The target was the SEC-C metal-binding domain-containing protein from Azospirillum.

Target sequence: MDFPPLALNSSTPKAVTNIIEEFCRSIAPAPPVFVPVVPEPTAVVSECFPNVAAKVERDGGEIAYGWSIWEWPEVFIEAEHHAVWRSPTGDLIDVTPRPEREKKVLFVPDPETVYDWESNRRIDNRRLAIADDPYLREFLENAAEMAAFMERKSVGLTVSFNPAELFPLASRQQVLLNYLAERYGKKGRGQNQRRVGRNDPCPCGSGKKFKKCHGND

Starting nanobody, numbered sequentially along the chain: QVQLVESGGGLAQAGGSLRLSCAASGRTETIGMSAWFRQPPGKEREFVAAGNPGSGIRYYADSVKGRFTISRDNAKNTVYLQMNSLKPEDTAVYYCAADTDEYVFNEDLYDYWGQGTQVTVSS

Structure prediction before any mutation:
């Protein structure tokens, strides 16, 4: 069970830069490697652990645990707890479909950080700010707060909560995401960038969709 | 675009069960979050349950925890709400909602809504 990346603008890095390598080293001692993505026909997006387990059951090999690396270039990088298939001959293959149908993932092997199949508890992403921006820092802090909230409220795959406690955090997350998209998005939208859309939270911090707040005209 | 149609509402006795269905049509591959909301008589609409199409994780308001179960049939593009141990307080119009973004919990952030189905629980 994966937490999705924080931002829809995040993508697989095209290369291992110095900052990406240092970030990966802070997570696990193994160097990052590019792993080809060959989705299984029955594989489900965001379900990498069950997908790989099913592959092992059918074709042998083993589960290779680690982290998939996401980047919003020049803004932040993020590591998501992940698993790929190690074939009986030792090849690594990611059998889980990628949101943008990317043909490879940047993967940091980490055999010491395994998925807990009995509890199904998820491990929060690791994150590193690149831009020096107090709202980016708040966005990453808010992401950690939401993950901690969901963790405290989780039993297996069930999360239960008082909506009044969650909705301010979730609304603030959307406002901060839209701020980042506006500030760091490329003119005319960069690759994988989102501009403020009608359905995005309004940048004023109200928590309403843009079309229902300042975009209502 | 996405169209949502609820069914399965009706009258139940306290302690009884009902199962609501929400059939989705149109651009259903774009759905990132599906949810149930309800509006009790004379009150504002409130969150009940939600889930992502690509995840096994399910979200519930504390008021329905352990009694209600949200599920989906991806082949039929249908989301269900199984309501057990019904209480008179569960009387409401139940709405199915969907949005293209994931992790959407505030009512104002959902773009697609069904027309609602009445559930009445008598004591």
């Amino acid at each position: 069970m994966d937490f999705p990346p924080l931002a829809l603008n995040s993508s697989t890095p095209k290369a291992v830069t110095n900052i990406i390598e240092e970030f990966c080293r802070s997570i696990a001692p193994a160097p990052p490697v590019f792993v080809p993505v060959v989705p299984e026909p029955t594989a489900v997006v965001s379900e990498c652990f069950p997908n790989v387990a099913a592959k092992v059951e059918r074709d042998g090999g083993e589960i290779a645990y680690g982290w998939s690396i996401w980047e919003w270039p020049e803004v932040f990088i993020e590591a998501e707890h992940h698993a790929v298939w190690r074939s009986p001959t030792g090849d690594l293959i990611d059998v889980t479909p990628r949101p943008e149908r990317e043909k490879k993932v940047l993967f940091v092997p980490d055999p010491e950080t395994v998925y807990d199949w009995e509890s199904n508890r998820r491990i929060d992403n690791r994150r590193l700010a690149i831009a020096d921006d107090p709202y980016l820092r708040e966005f990453l802090e808010n992401a950690a707060e939401m993950a901690a909230f969901m963790e405290r409220k989780s039993v297996g795959l069930t999360v239960s909560f008082n909506p009044a406690e969650l909705f301010p955090l979730a609304s603030r997350q959307q406002v901060l995401l839209n701020y980042l998209a506006e500030r760091y998005g490329k003119k005319g939208r960069g690759q994988n960038q989102r501009r403020v859309g009608r359905n995005d939270p309004c940048p004023c911090g109200s928590g309403k969709k843009f079309k229902k707040c300042h975009g209502n005209d | 675009q996405v169209q949502l149609v609820e069914s399965g509402g009706g009258l139940a006795q306290a302690g009884g069960s009902l199962r609501l269905s929400c059939a989705a049509s149109g651009r259903t591959e774009t759905i990132g979050m599906s949810a149930w909301f309800r509006q009790p008589p004379g009150k504002e609409r409130e969150f009940v349950a939600a889930g992502n199409p690509g995840s096994g994780i399910r979200y519930y308001a504390d008021s329905v925890k352990g009694r209600f179960t949200i599920s989906r049939d991806n082949a039929k593009n249908t989301v269900y709400l199984q309501m057990n141990s019904l209480k008179p307080e569960d009387t409401a119009v139940y709405y199915c909602a969907a949005d293209t973004d994931e992790y959407v919990f505030n009512e104002d952030l959902y773009d697609y809504w069904g027309q609602g189905t009445q559930v009445t629980v008598s004591s």

All structures and binding effects described here came from computation rather than measurement.

## Variant 1: Gly56Arg/Arg58Lys/Asn106Phe

In the starting binder, the first template, CDR2 residue Gly56 made a backbone hydrogen bond to target Glu47, and Arg58 paired with the backbone of target Leu157 and Val159. In CDR3, Asn106 touched target Phe167 and hydrogen-bonded to Ser171. The combined edits were predicted to enhance affinity, and the variant became the template.

Arg56 and Lys58 kept the backbone bonds, and Arg56 added contact with target Leu157. Phe106 lay against target Leu166, Phe167 and Ala170. Greater nonpolar contact may have helped, although no edit was isolated.

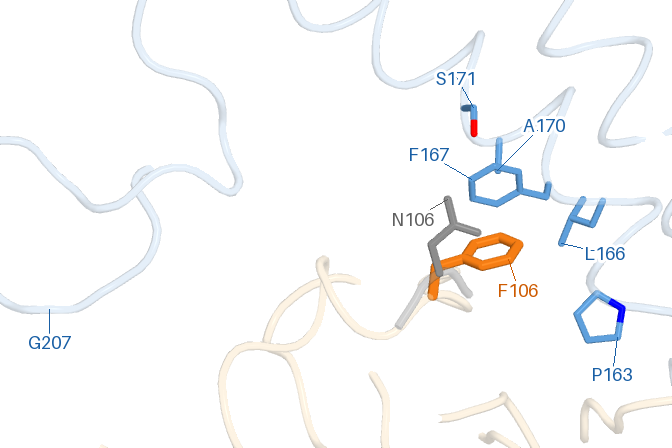
Asn106Phe near target Leu166, Phe167, Ala170 and Ser171, with the old side chain gray, the new one orange and target residues blue. Dashes in these pictures mark polar contacts in a single prediction; some don't hold up in repeat predictions, and the text doesn't count them.

## Variant 2: Asp101Leu/Glu102Arg/Phe106Thr

In CDR3, Asp101 engaged target Asn199, Lys209 and Lys211, Glu102 hydrogen-bonded to target Ser46, and Phe106 covered the helical patch around target Phe167. Scoring suggested essentially unchanged binding, so the template was kept.

The binder shifted. Leu101 met target Leu8, Arg102 gained a salt bridge to target Glu80, and Thr106 contacted target Ala170 and Gln174. The new interactions may have offset those lost.

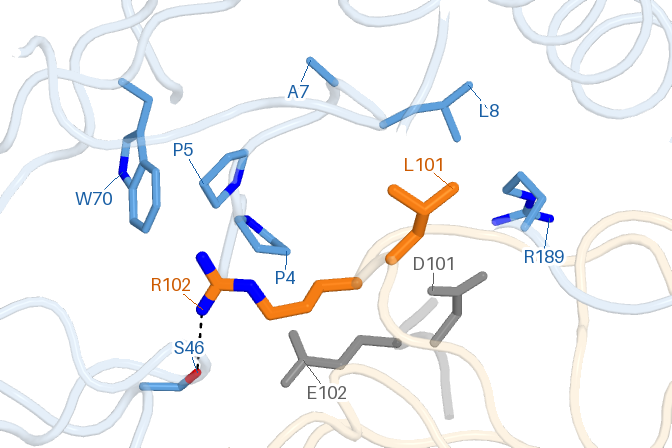
Asp101Leu/Glu102Arg near target Pro4, Leu8 and Ser46.

## Variant 3: Pro53Val

Pro53, in CDR2, only grazed target Val44. The modelled result was little or no change, and the edit was not adopted. Val53 made no lasting contact, consistent with a peripheral position.

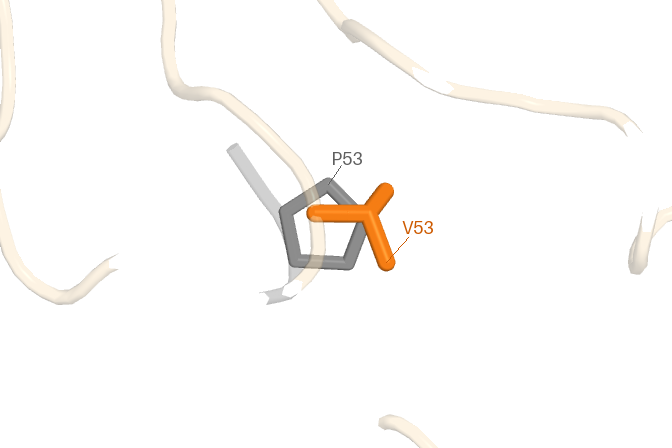
Pro53Val, with no target residue near enough to be shown.

## Variant 4: Phe106Ser

Phe106 rested on target Leu166, Phe167 and Ala170. Set against the template, the serine variant was predicted to be inferior and was dropped.

Ser106 only brushed target Ala170 and Gln174, and the binder moved. A small polar side chain probably left the hydrophobic patch poorly covered.

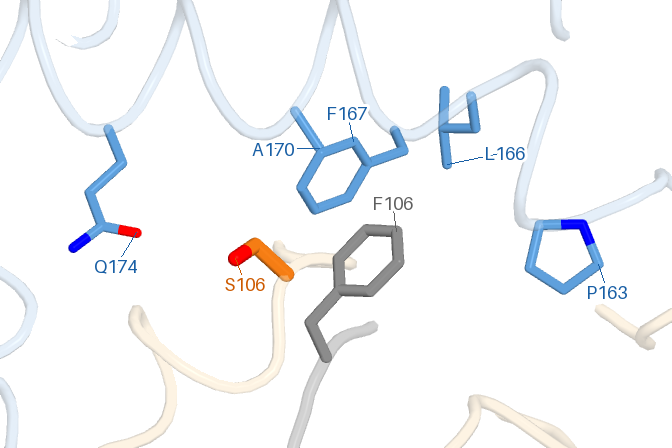
Phe106Ser beside target Leu166, Phe167, Ala170 and Gln174.

## Variant 5: Pro53Ala/Gly54Ser/Ile57Val

In CDR2, Pro53 and Gly54 skimmed the target loop spanning Val44 to Glu47, while Ile57 touched target Met1, Asp2 and Leu157. Computed binding was about as strong as in the template, which stayed in place.

Ser54 gained contact with target Val45, and Val57 lost that with target Asp2. These conservative edits appeared to trade minor contacts.

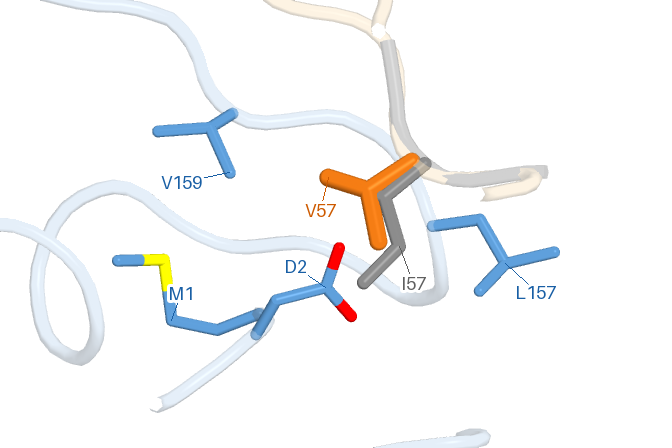
Ile57Val near target Met1, Asp2 and Leu157.

## Variant 6: Phe106Leu

This edit replaced the aromatic ring lying on target Leu166, Phe167 and Ala170 with a branched aliphatic group. The predicted verdict was a gain, and the variant became the template.

Leu106 retained contact with target Phe167 and Ala170. Elsewhere, binder Arg56 formed a salt bridge with target Glu47, and binder Leu109 reached target Gln174. Leucine may have covered the patch while letting the binder settle more favorably.

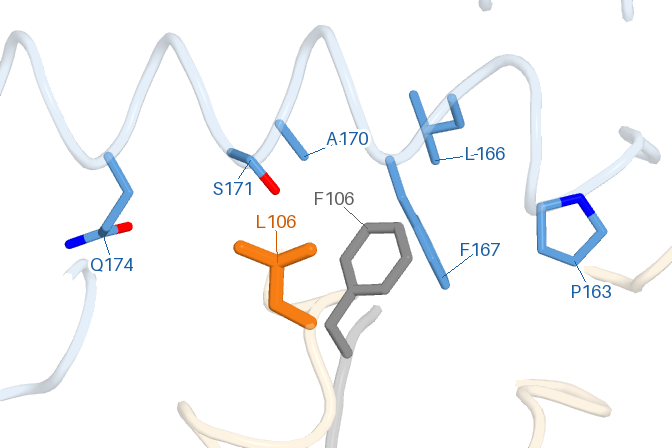
Phe106Leu beside target Leu166, Phe167 and Ala170.

## Variant 7: Phe105Pro

Phe105, in CDR3, nestled against target Met150, Phe161 and Leu166. The edit was predicted to reduce affinity sharply and was discarded.

Pro105 had no stable contact, although binder Val104 now touched target Met150. Removing the ring probably emptied a central hydrophobic site, and proline may also have distorted the loop.

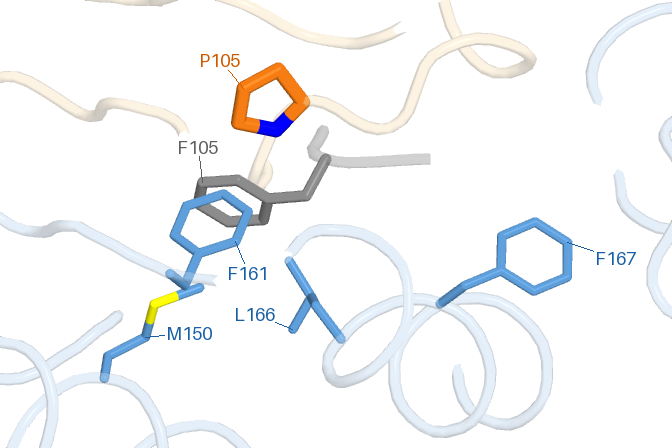
Phe105Pro facing target Met150, Phe161 and Leu166.

## Variant 8: Arg56Asp

Arg56 held target Glu47 through a salt bridge and a backbone hydrogen bond, and also lay against target Leu157. Scoring suggested poorer binding, and the template was retained.

Asp56 kept only a faint contact with target Leu157. Its short, acidic side chain could not replace the salt bridge and was probably repelled by the glutamate.

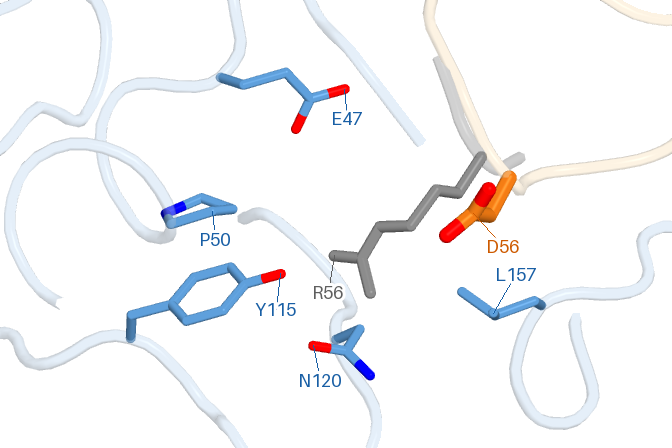
Arg56Asp near target Glu47 and Leu157.

## Variant 9: Asp111Glu

Asp111, in CDR3, had no persistent partner on the target. The prediction was essentially no change, so the edit was not kept. The longer Glu111 formed a salt bridge with target Arg198, but exposed ion pairs often contribute little, which may have applied here.

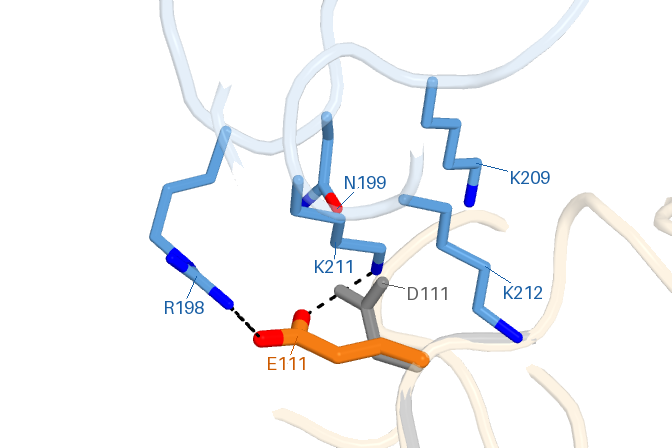
Asp111Glu near target Arg198, Lys209 and Lys211.

## Variant 10: Arg56Lys

This edit preserved the positive charge with which Arg56 engaged target Glu47. Modelled binding was inferior to that of the template, which was kept.

Lys56 still touched target Leu157 but lost both bonds to Glu47. Charge alone seemed insufficient, perhaps because the pairing needed the reach and geometry of arginine's guanidinium group.

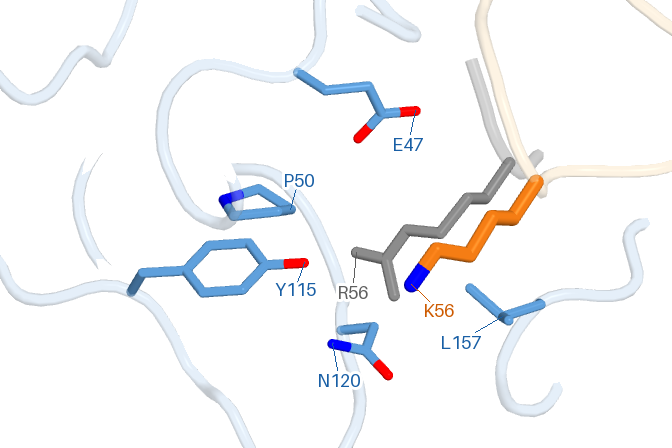
Arg56Lys near target Glu47 and Leu157.

## Variant 11: Asp101Gly/Leu109Glu/Tyr110Thr

In CDR3, Asp101 lightly touched target Leu8, Leu109 rested on target Gln174, and Tyr110 had no consistent contact. Binding was computed to be weaker than in the template, and the edits were dropped.

Glu109 gained a salt bridge to target Lys209 and backbone hydrogen bonds to Lys209 and Lys211, while Gly101 and Thr110 made only marginal contacts. Binder Arg56 and Tyr103 lost packing against target Glu47 and Pro4, respectively. These losses may have outweighed the gains, but no single edit could be blamed.

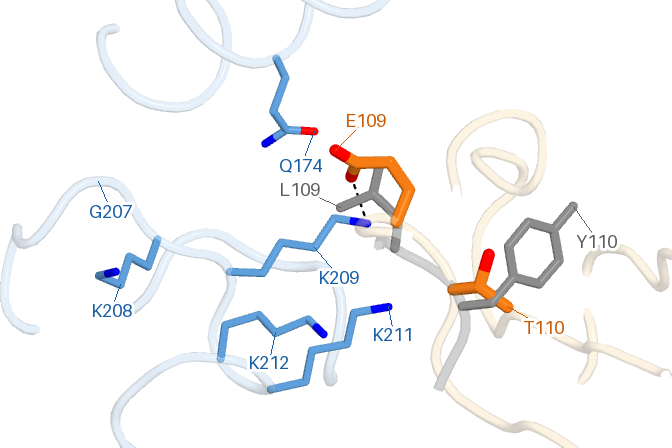
Leu109Glu/Tyr110Thr near target Gln174, Lys209 and Lys211.

## Variant 12: Tyr110Arg

Tyr110 sat in CDR3 without a regular target partner. The predicted verdict was a large loss, and the template stood.

Arg110 found no partner either, but the binder shifted and its Arg56 lost packing against target Glu47. Direct contacts did not explain the size of the effect. The tyrosine may have supported the conformation of CDR3.

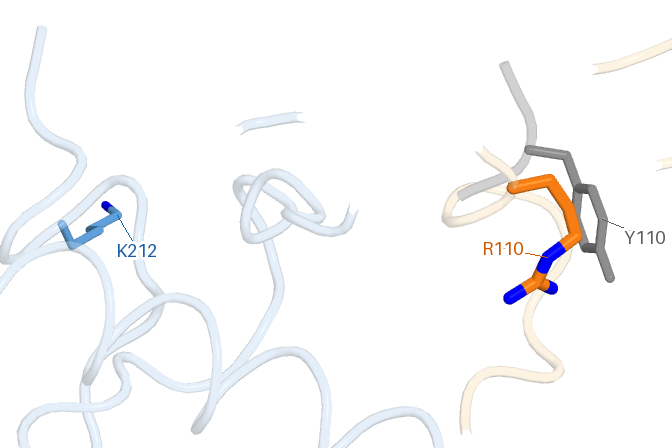
Tyr110Arg near target Lys212.

## Variant 13: Arg56Met

This edit put a long, uncharged side chain in place of the arginine that contacted target Glu47 and Leu157. It was predicted to reduce affinity and was not adopted.

Met56 preserved the backbone hydrogen bond and the Leu157 contact, but not the salt bridge. Together with the aspartate and lysine variants, this suggested that the side-chain pairing with target Glu47 mattered.

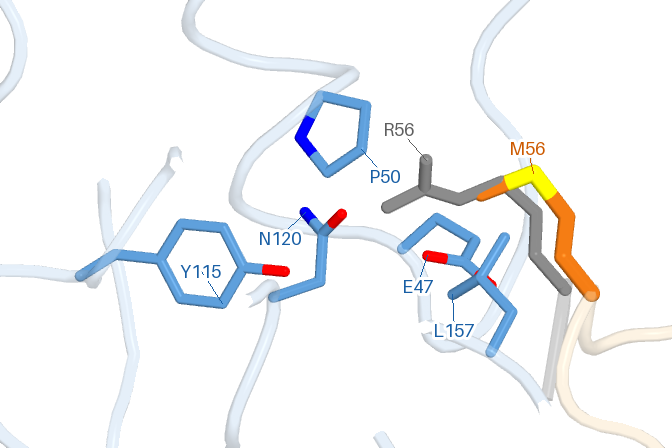
Arg56Met near target Glu47 and Leu157.

## Variant 14: Ile57Arg

Ile57 lay against target Asp2, Arg122 and Leu157. Scoring suggested better binding, and the variant became the template.

Arg57 kept these contacts, reached target Val159, formed a salt bridge with Asp2, and hydrogen-bonded to the target backbone at Asn120 and Gly156. Binder Ser55 also gained a hydrogen bond to target Glu47. This polar network apparently outweighed any repulsion from target Arg122.

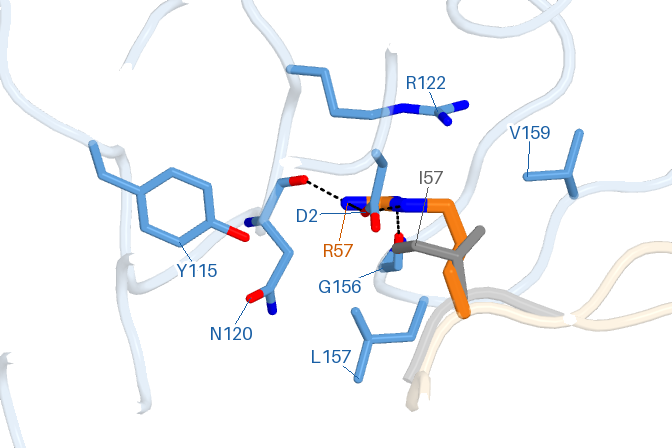
Ile57Arg among target Asp2, Asn120, Arg122, Gly156 and Leu157.

## Variant 15: Arg56Asp/Arg57His/Asp111Glu

Arg56 and Arg57 formed salt bridges with target Glu47 and Asp2, respectively, while Asp111 had no fixed contact. The prediction was much worse binding, and the edits were discarded.

Both salt bridges disappeared and the binder shifted. Asp56 scarcely reached the target, His57 contacted target Met1 and Leu157, and Glu111 had no partner. Arg56Asp alone had been unfavorable in an earlier template, and losing the Arg57 network probably added to the cost.

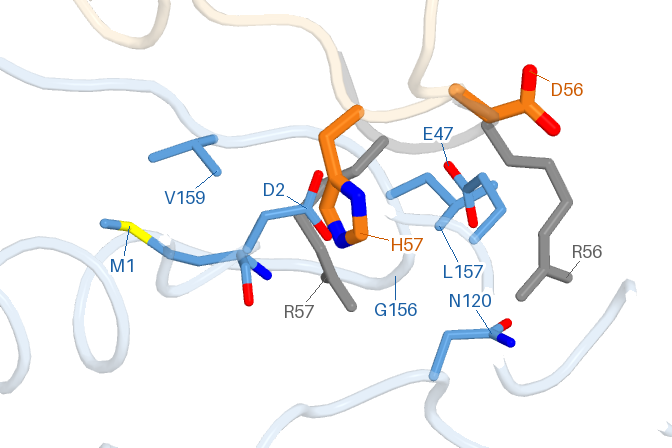
Arg56Asp/Arg57His near target Met1, Asp2, Glu47 and Leu157.

## Variant 16: Arg27Gly

Arg27, in CDR1, made no sustained contact with the target. Predicted binding was indistinguishable from that of the template, which was kept. Gly27 was equally uninvolved, suggesting that this side chain contributed little.

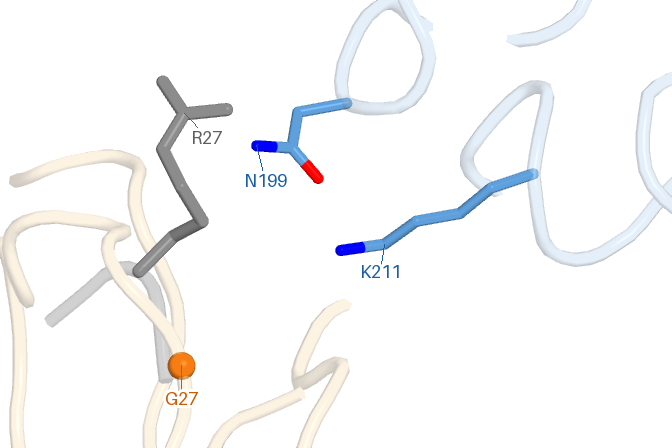
Arg27Gly with target Asn199 and Lys211.

## Variant 17: Asp108Gln

Asp108, in CDR3, had no stable target contact. Modelled binding remained about as strong as in the template, and the edit was not carried forward. Gln108 also lacked a partner, so the charge here seemed unimportant.

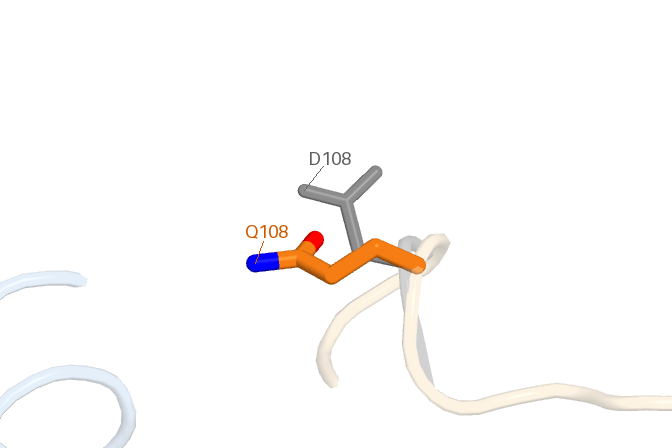
Asp108Gln, with no target residue within drawing range.

## Final design and target preferences

The best design was variant 14, carrying Gly56Arg/Ile57Arg/Arg58Lys/Asn106Leu relative to the start. It was predicted to bind far better than the starting nanobody, with a confidently modelled interface.

Final sequence: QVQLVESGGGLAQAGGSLRLSCAASGRTETIGMSAWFRQPPGKEREFVAAGNPGSRRKYYADSVKGRFTISRDNAKNTVYLQMNSLKPEDTAVYYCAADTDEYVFLEDLYDYWGQGTQVTVSS

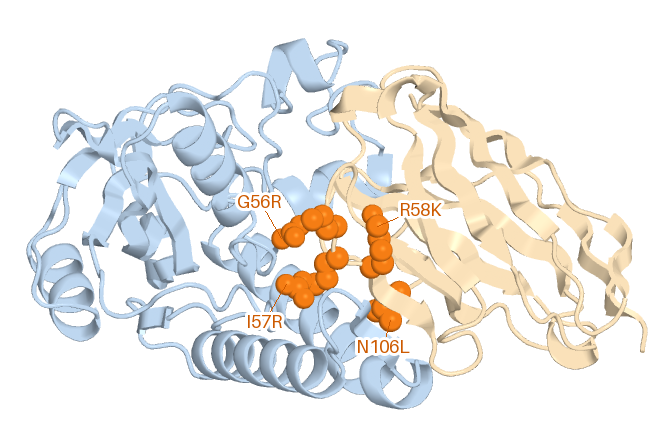
The final complex, with the target pale blue, the binder pale orange and side chains that differ from the start as orange spheres.

The modelled interface rested on backbone pairing of binder Lys58, Tyr60 and Asp62 with the target segment from Leu157 to Phe161, flanked by binder Phe47 and Tyr59 against target Phe161. Of these, only position 58 was varied, and it paired as either arginine or lysine.

The predictions favored a large hydrophobic side chain at binder position 105, where phenylalanine covered target Met150, Phe161 and Leu166. At 106, leucine was preferred against target Phe167 and Ala170. They also favored arginine at both 56 and 57, the first paired with target Glu47 and the second with target Asp2 and nearby backbone carbonyls.

They disfavored proline at 105, serine at 106, aspartate, lysine or methionine at 56, and arginine in place of Tyr110, despite that tyrosine's lack of direct contacts. The edits tested at binder positions 27, 53 and 108 made little predicted difference, and added salt bridges to the target's basic C-terminal region brought no evident benefit.